User: The target is a Rieske domain-containing protein from a Bacteroidota bacterium.

Target sequence: MNSRKNFINKKQVFPTDAIAKASSKPVFKFHSFIVIGTIMSIAFSFSSCKKDKVYQDIPNVSVNLALQLSLPEFASLNSVGNSVEIAGGYKGILVYHRFQNDFVAFEQACPYDPVEPNSFVEKDASGVIGEDKNCGSKFGLTDGHVINGPATKPLKQYTTDYDAGSRTLYIFN

Starting minibinder sequence: DRLMYNYIYQVGFYQRQIMRTQREIRRERRRSGNPRRLRRLRRELIQAQIMKLKVHIAYYQLA

This is the structural model for those sequences.
């Protein structure tokens, strides 16, 4: 299995949106209508119904928080696999207790449609997946990588630093 | 495929915690065998195993 993805030689060349805005789905697995290709070209030229969703960036918001995990409002965060939602960032911060003394903080704005009012990421019932119920995107909560689209970019993370001695979790950017 | 890679990513994280914690338990038993420290380490091991299982179940339900 571990034959590397070879190469293009850059592991991170993926966001060259400059030209591509291409939706490519080589899913014409069996049979395709060549005539349709011409019509699709013209439609791409004039109607860009998808432009509203594709290149929205999550607004940068200054984050500098200190959570005292001994407080009752954070009691649920004391168990591995649990989370709390706190104010901060653009649409809130999902703080996830990943393992012993190990927390991650995710921006709740979904990277697919960050400005959409009803779009935000919550931990799901499994305890290991973040989900935006508005668009259906799913993310693994160990590091925020996409499991299911339509999102193609991982969750935005904030830096965390946990002082176990004082039980203070610092979250910042 | 994207599901497979994400499953491996998350399982891999907790599997590494399992192996690390198992090594720490063996080291503590050889060194002093402190009962309080062993009890803590065994709880951590169980937590890592539970989280690995949660990842497995979540992936199975997505597939």
């Amino acid at each position: 299995m571990n034959s590397r993805k070879n190469f293009i030689n850059k592991k991170q060349v993926f966001p060259t949106d400059a030209i591509a805005k291409a939706s490519s789905k080589p899913v014409f697995k069996f049979h395709s209508f060549i005539v349709i290709g011409t019509i699709m070209s013209i439609a791409f030229s004039f109607s860009s119904c998808k432009k509203d969703k594709v290149y929205q960036d999550i607004p940068n918001v200054s984050v500098n928080l200190a959570l005292q995990l001994s407080l009752p409002e954070f009691a649920s965060l004391n168990s591995v696999g649990n989370s709390v939602e706190i104010a901060g960032g653009y649409k809130g911060i999902l703080v996830y207790h990943r393992f012993q003394n190990d927390f991650v903080a995710f921006e709740q704005a979904c990277p697919y449609d960050p400005v959409e009012p009803n779009s935000f990421v919550e931990k799901d019932a499994s305890g290991v997946i973040g989900e935006d119920k508005n668009c259906g995107s799913k993310f693994g909560l160990t590091d925020g990588h996409v499991i299911n689209g339509p999102a193609t970019k991982p969750l935005k993370q904030y830096t965390t630093d946990y002082d176990a001695g004082s039980r203070t979790l610092y979250i910042f950017n | 495929d994207r599901l497979m890679y994400n499953y491996i990513y998350q399982v891999g994280f907790y599997q590494r915690q399992i192996m690390r914690t198992q090594r720490e338990i063996r080291r503590e038993r050889r060194r002093s065998g402190n009962p309080r420290r062993l009890r803590r380490l065994r709880r951590e091991l169980i937590q890592a195993q539970i989280m690995k299982l949660k990842v497995h179940i979540a992936y199975y339900q997505l597939a």

Model: All structures and effects on binding discussed here are inferred by computation, not observed in experiments.

User: What happens with Q to W at position 10 and M to R at position 51 of the binder?

Model: Q10, on the first helix, rests on target G140 and T142; M51, on the second, meets target V80 and G81. The mutant comes out far behind in the prediction and has no reliable bound arrangement. Crowding by tryptophan or burial of arginine's charge could be responsible. The starting design remains the template.

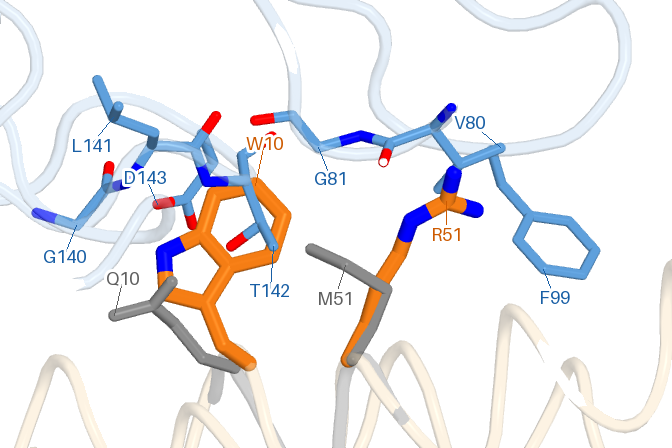
Q to W at position 10 and M to R at position 51, overlaid on the template's pose near target V80, G81, G140 and T142, with old side chains gray, new ones orange and target residues blue. These views use one predicted model apiece and draw its polar contacts as dashes; only those that persist from model to model count as bonds in the text.

User: What about Y to E at position 5?

Model: Binder Y5 has no lasting contact with the target. The prediction is essentially unchanged, so the template stays. Glutamate finds no partner either, suggesting that this position matters little.

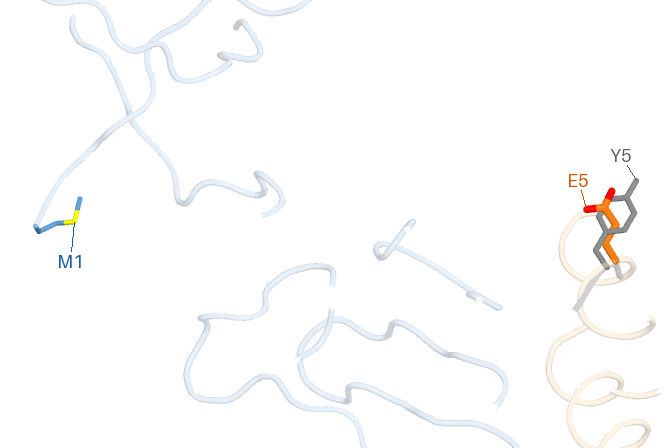
Y to E at position 5, with target M1.

User: And L to D at position 3 with Q to R at position 10?

Model: L3 lies against target I147, and Q10 against target G140 and T142. The result is a large predicted loss, and the mutant cannot be placed with confidence. Both replacements bring charge to uncharged partners, so either could be at fault.

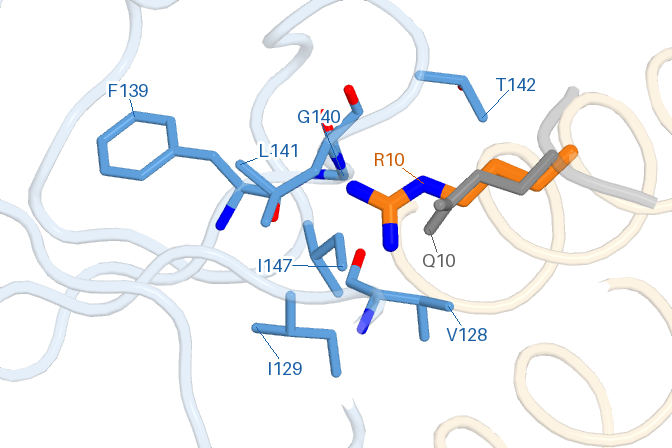
Q to R at position 10, overlaid on the template's pose near target G140 and T142.

User: How do R to M at position 2 and Q to I at position 47 fare?

Model: R2 touches target V146, and Q47 touches target V80. This mutant is a better predicted binder and becomes the template. M2 makes no steady contact, while I47 spans target V80 and F99. Matching those nonpolar side chains plausibly helps, though neither replacement is tested alone.

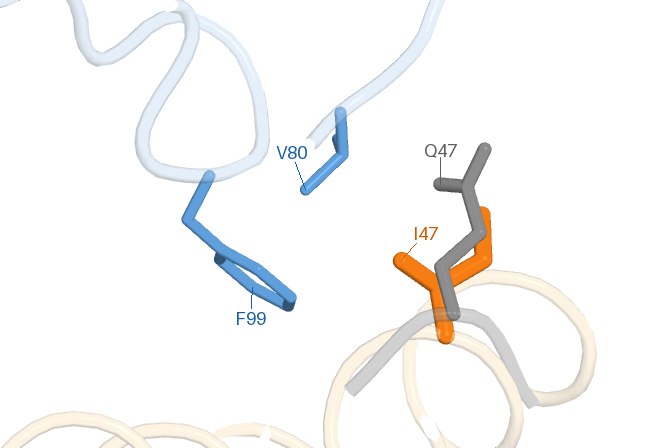
Q to I at position 47, with target V80 and F99.

User: What follows from Q to L at position 17 and I to Y at position 47?

Model: Both old residues touch target F99, and I47 also meets target V80. The mutant ranks far lower in the prediction. L17 still reaches F99, but Y47 keeps only V80. The larger ring may fit poorly there, although leucine could share the blame.

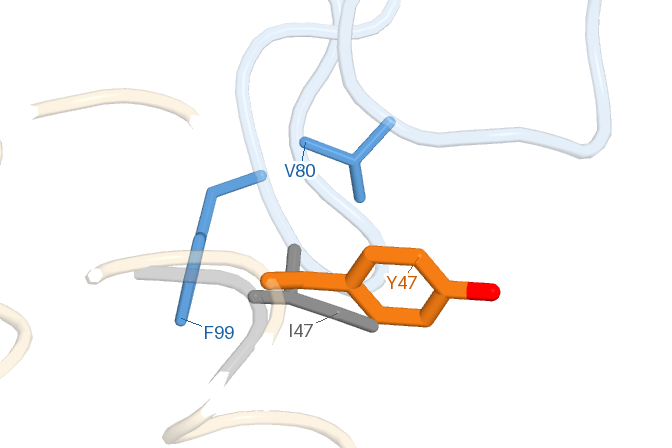
I to Y at position 47, with target V80 and F99.

User: What does Q to H at position 10 do?

Model: Q10 sits over target G140 and T142. The replacement is computed to be favorable and enters the template. H10 keeps those partners and adds target V128 and H145. Its compact polar ring probably fills this spot more completely than glutamine does.

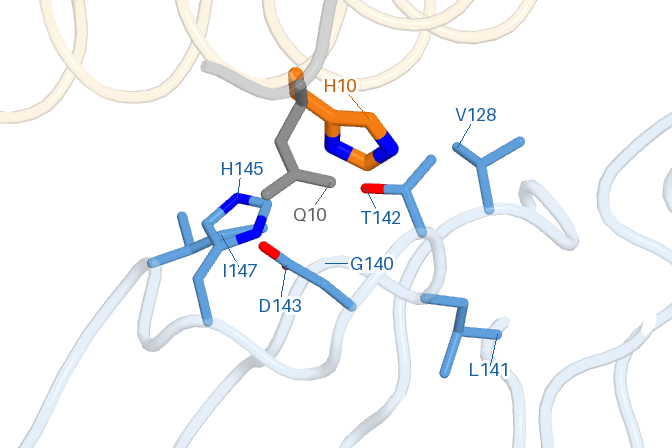
Q to H at position 10, with target V128, G140, T142 and H145.

User: How about F to L at position 13 and Y to N at position 14?

Model: F13 leans on target R98 and T142. Y14 lies against target F99 and T142 and hydrogen-bonds to target Y96 and the R98 backbone. The pair brings a predicted loss. L13 retains only T142, N14 merely grazes F99 and T142, and binder A48 loses F99. The smaller side chains apparently cover this patch less well.

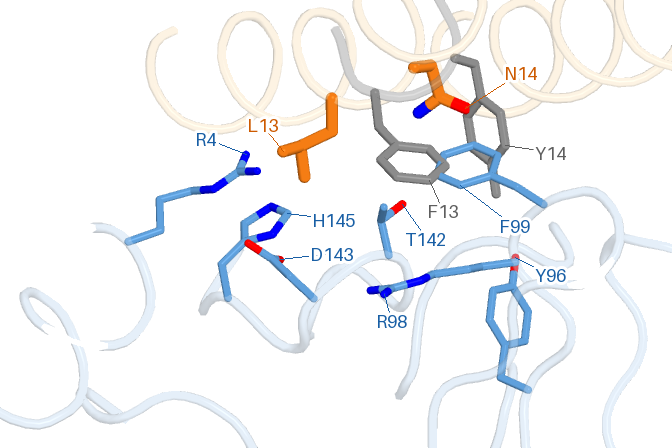
F to L at position 13 and Y to N at position 14, with target Y96, R98, F99 and T142.

User: And L to F at position 3 with I to T at position 47?

Model: In this template, L3 only brushes target I147, and I47 contacts target V80. The mutant comes out about level in the prediction and is not kept. F3 has no stable contact, while T47 touches target V80 and F99. Threonine's branched shape may let it stand in for isoleucine.

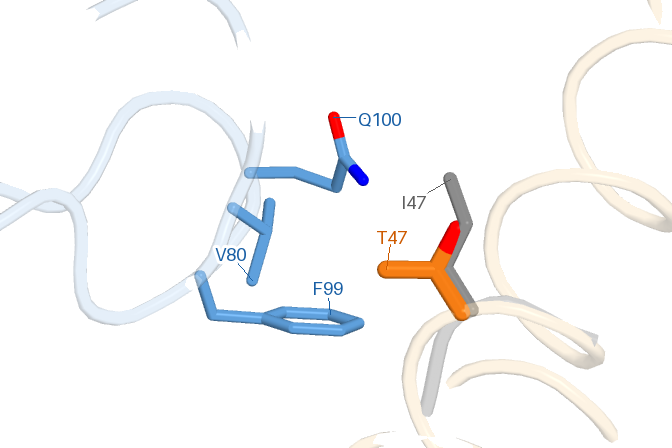
I to T at position 47, with target V80, F99 and Q100.

User: What of N to S at position 6 and Y to R at position 9?

Model: N6 hydrogen-bonds to the backbone of target I147. Y9 rests on target D143 and H145, with a hydrogen bond to D143. This mutant comes out ahead in the prediction, and both replacements join the template. S6 hydrogen-bonds to H145 and touches I147; R9 stays against H145 and forms a salt bridge with D143. The charge pairing, the serine's fit or both may explain the gain.

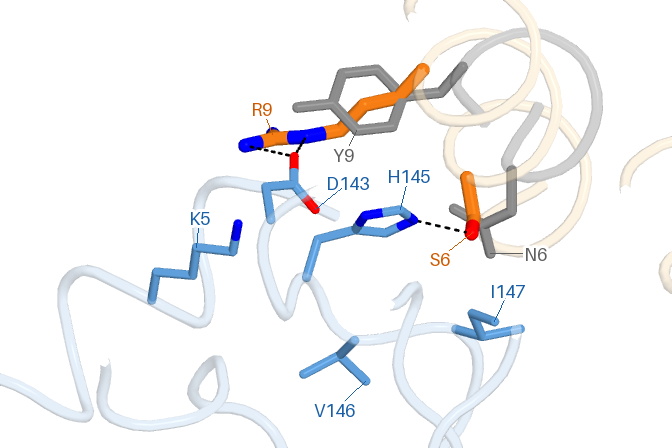
N to S at position 6 and Y to R at position 9, with target D143, H145 and I147.

User: What happens with S to F at position 6 and A to K at position 48?

Model: S6 engages target H145 and I147, and A48 sits against target F99. The combination is computed to be strongly unfavorable. F6 reaches target I129, G140 and I147 but cannot make serine's hydrogen bond, and K48 still meets F99. Binder H10 loses target V128 and H145, and binder Y59 loses I147, suggesting that added bulk at either site shifts the helices.

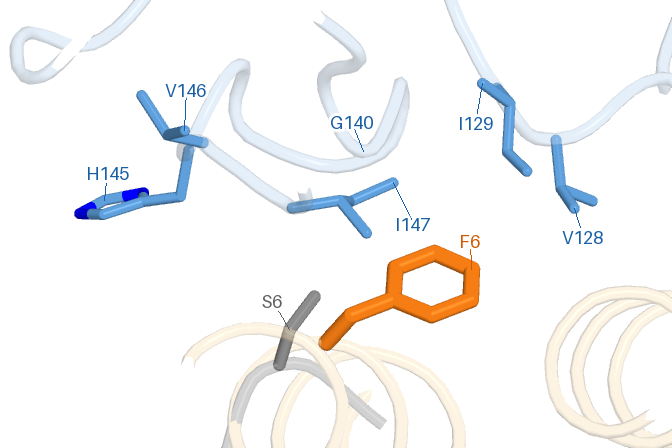
S to F at position 6, with target I129, G140, H145 and I147.

User: And Y to F at position 59?

Model: Y59 lies on target I147. The mutant is a poorer predicted binder. F59 keeps that contact, but the hydrogen bond between binder S6 and target H145 disappears. The tyrosine hydroxyl may help organize this polar corner indirectly.

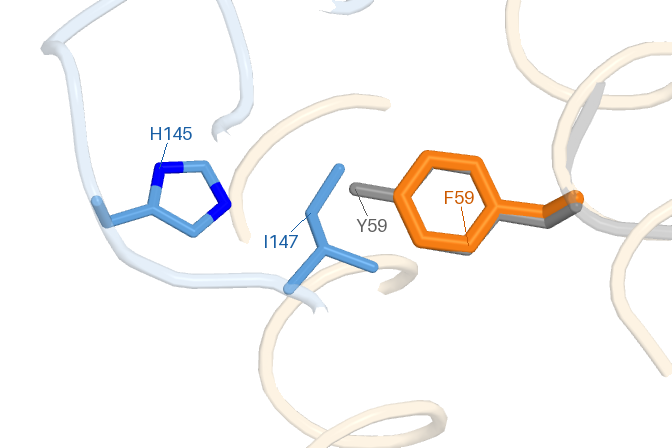
Y to F at position 59, with target H145 and I147.

User: What about F to Y at position 13 and Y to F at position 14?

Model: F13 contacts target R98 and T142; Y14 contacts target F99 and T142 and bonds to the R98 backbone. The exchange is computed to be roughly neutral, leaving the template as it is. Y13 adds F99 and hydrogen bonds to target R98 and D102, while F14 keeps only T142. Gains at one ring may offset losses at the other.

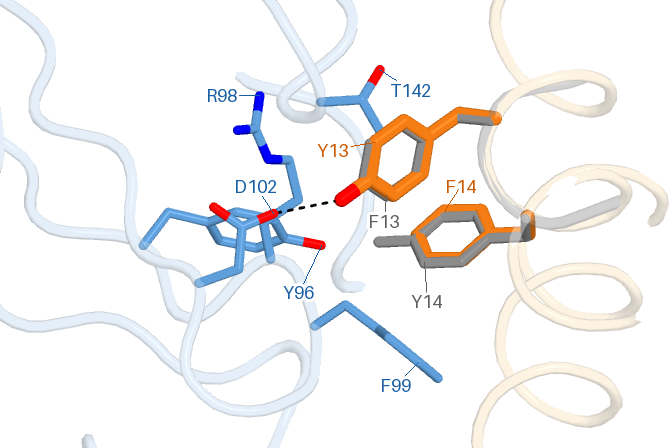
F to Y at position 13 and Y to F at position 14, with target R98, F99, D102 and T142.

User: How do Q to E at position 17 and E to V at position 44 compare?

Model: Q17 touches target F99, and E44 touches target Q100. There is no clear predicted gain or loss, so neither is adopted. Both contacts persist, and V44 also reaches F99, suggesting some latitude at these positions.

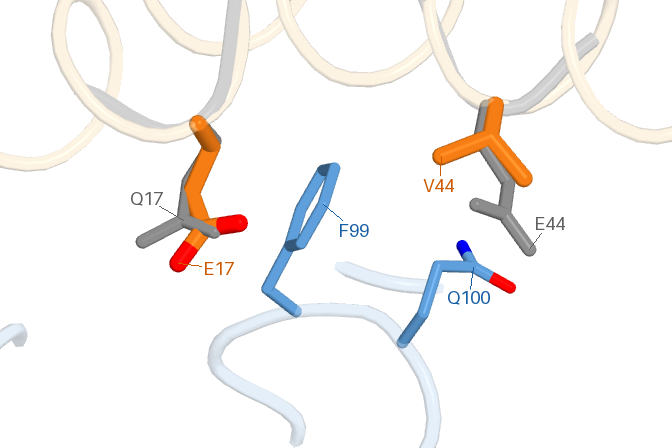
Q to E at position 17 and E to V at position 44, with target F99 and Q100.

User: What does K to M at position 54 do?

Model: K54 only skims target S126 and V128. The mutant falls far behind in the prediction, with no dependable placement on the target. Such light contacts do not explain a loss this large.

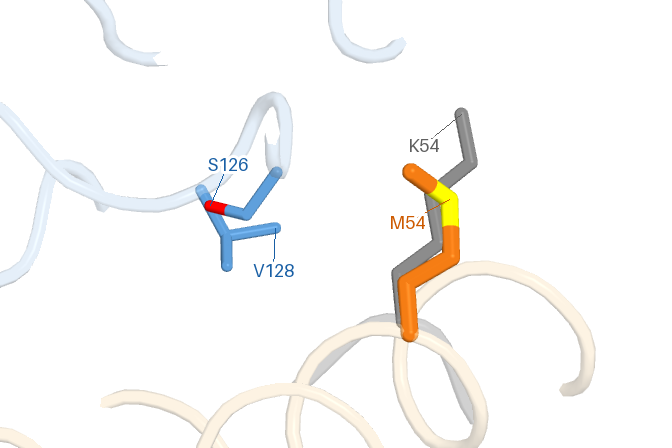
K to M at position 54, overlaid on the template's pose near target S126 and V128.

User: And F to S at position 13 with L to R at position 62?

Model: F13 covers target R98 and T142, and L62 lies along target K138. This is a much poorer predicted binder. S13 keeps only T142. R62 hydrogen-bonds to target N148 but sets its positive charge beside K138. Both repulsion and the missing ring may contribute.

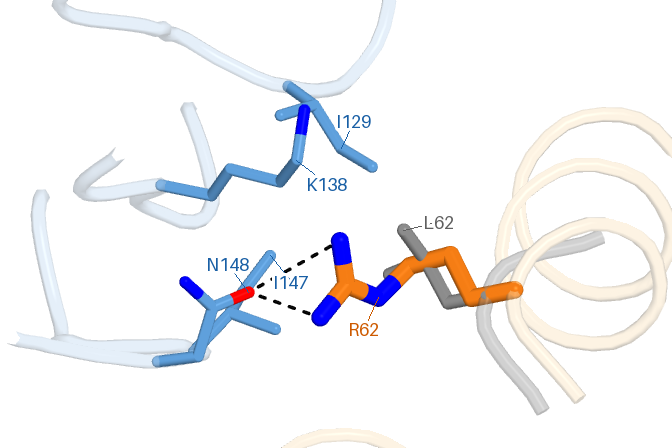
L to R at position 62, with target K138 and N148.

User: What about F to R at position 13 and K to I at position 54?

Model: F13 rests on target R98 and T142, while K54 grazes target S126 and V128. The predicted loss is large, and no trustworthy bound structure emerges. R13 might repel R98, but replacing K54 is already costly with methionine, so the cause is unresolved.

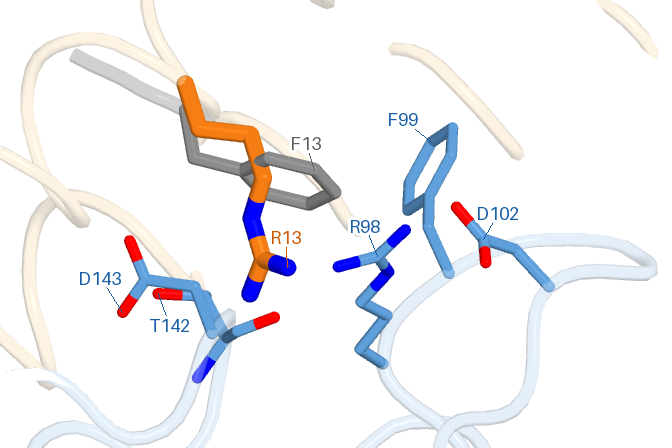
F to R at position 13, overlaid on the template's pose near target R98 and T142.

User: How do R to L at position 9 and E to L at position 44 fare?

Model: R9 pairs with target D143 and touches target H145; E44 meets target Q100. The mutant ranks about even in the prediction, and the template stands. L9 keeps H145 without the salt bridge, L44 adds target F99, and binder Y59 gains a hydrogen bond to H145. Either the salt bridge is dispensable or the new contacts compensate.

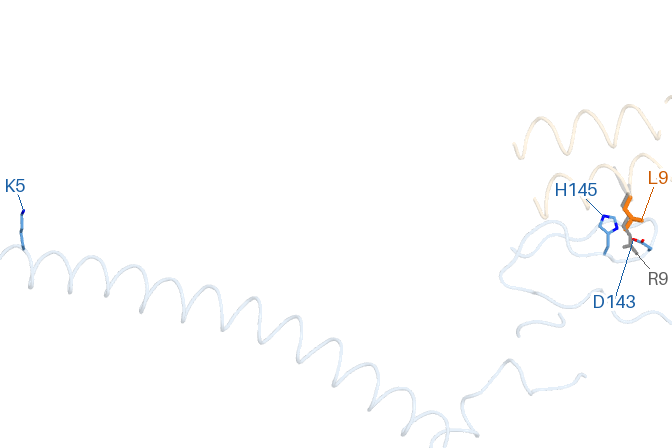
R to L at position 9, with target D143 and H145.

User: Which design is best overall, and what does this target want from a binder?

Model: The best carries M2, S6, R9, H10 and I47. It is a far better predicted binder than the starting design, with a confidently modelled interface.

Its sequence: DMLMYSYIRHVGFYQRQIMRTQREIRRERRRSGNPRRLRRLRRELIIAQIMKLKVHIAYYQLA

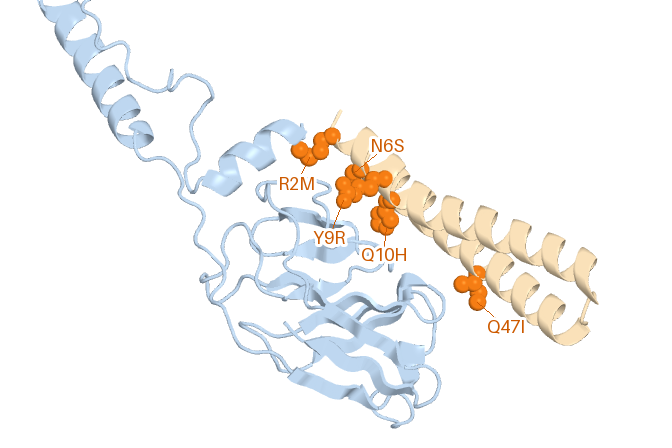
The final complex, with the target pale blue, the binder pale orange and side chains that differ from the start as orange spheres.

On the binder's first helix, the predictions favor histidine at position 10, against target V128, G140, T142 and H145, the only gain traced to a single replacement. They also favor aromatic rings at positions 13 and 14, over target R98, F99 and T142. Serine at 6 and arginine at 9 do well together near target H145 and D143, though the salt bridge may not be essential.

On the second helix, they favor a compact branched side chain at position 47, by target V80 and F99, tyrosine at 59, by target I147, and, for unclear reasons, lysine at 54. Binder A48, M51 and L62 supply nonpolar contacts that seem worth keeping, while positions 5 and 44 appear tolerant.

The predictions argue against very large side chains at 6, 10 and 47, smaller nonaromatic ones at 13 and 14, and positive charge at 10, 13, 48, 51 or 62. Those warnings all come from paired replacements, so each is tentative.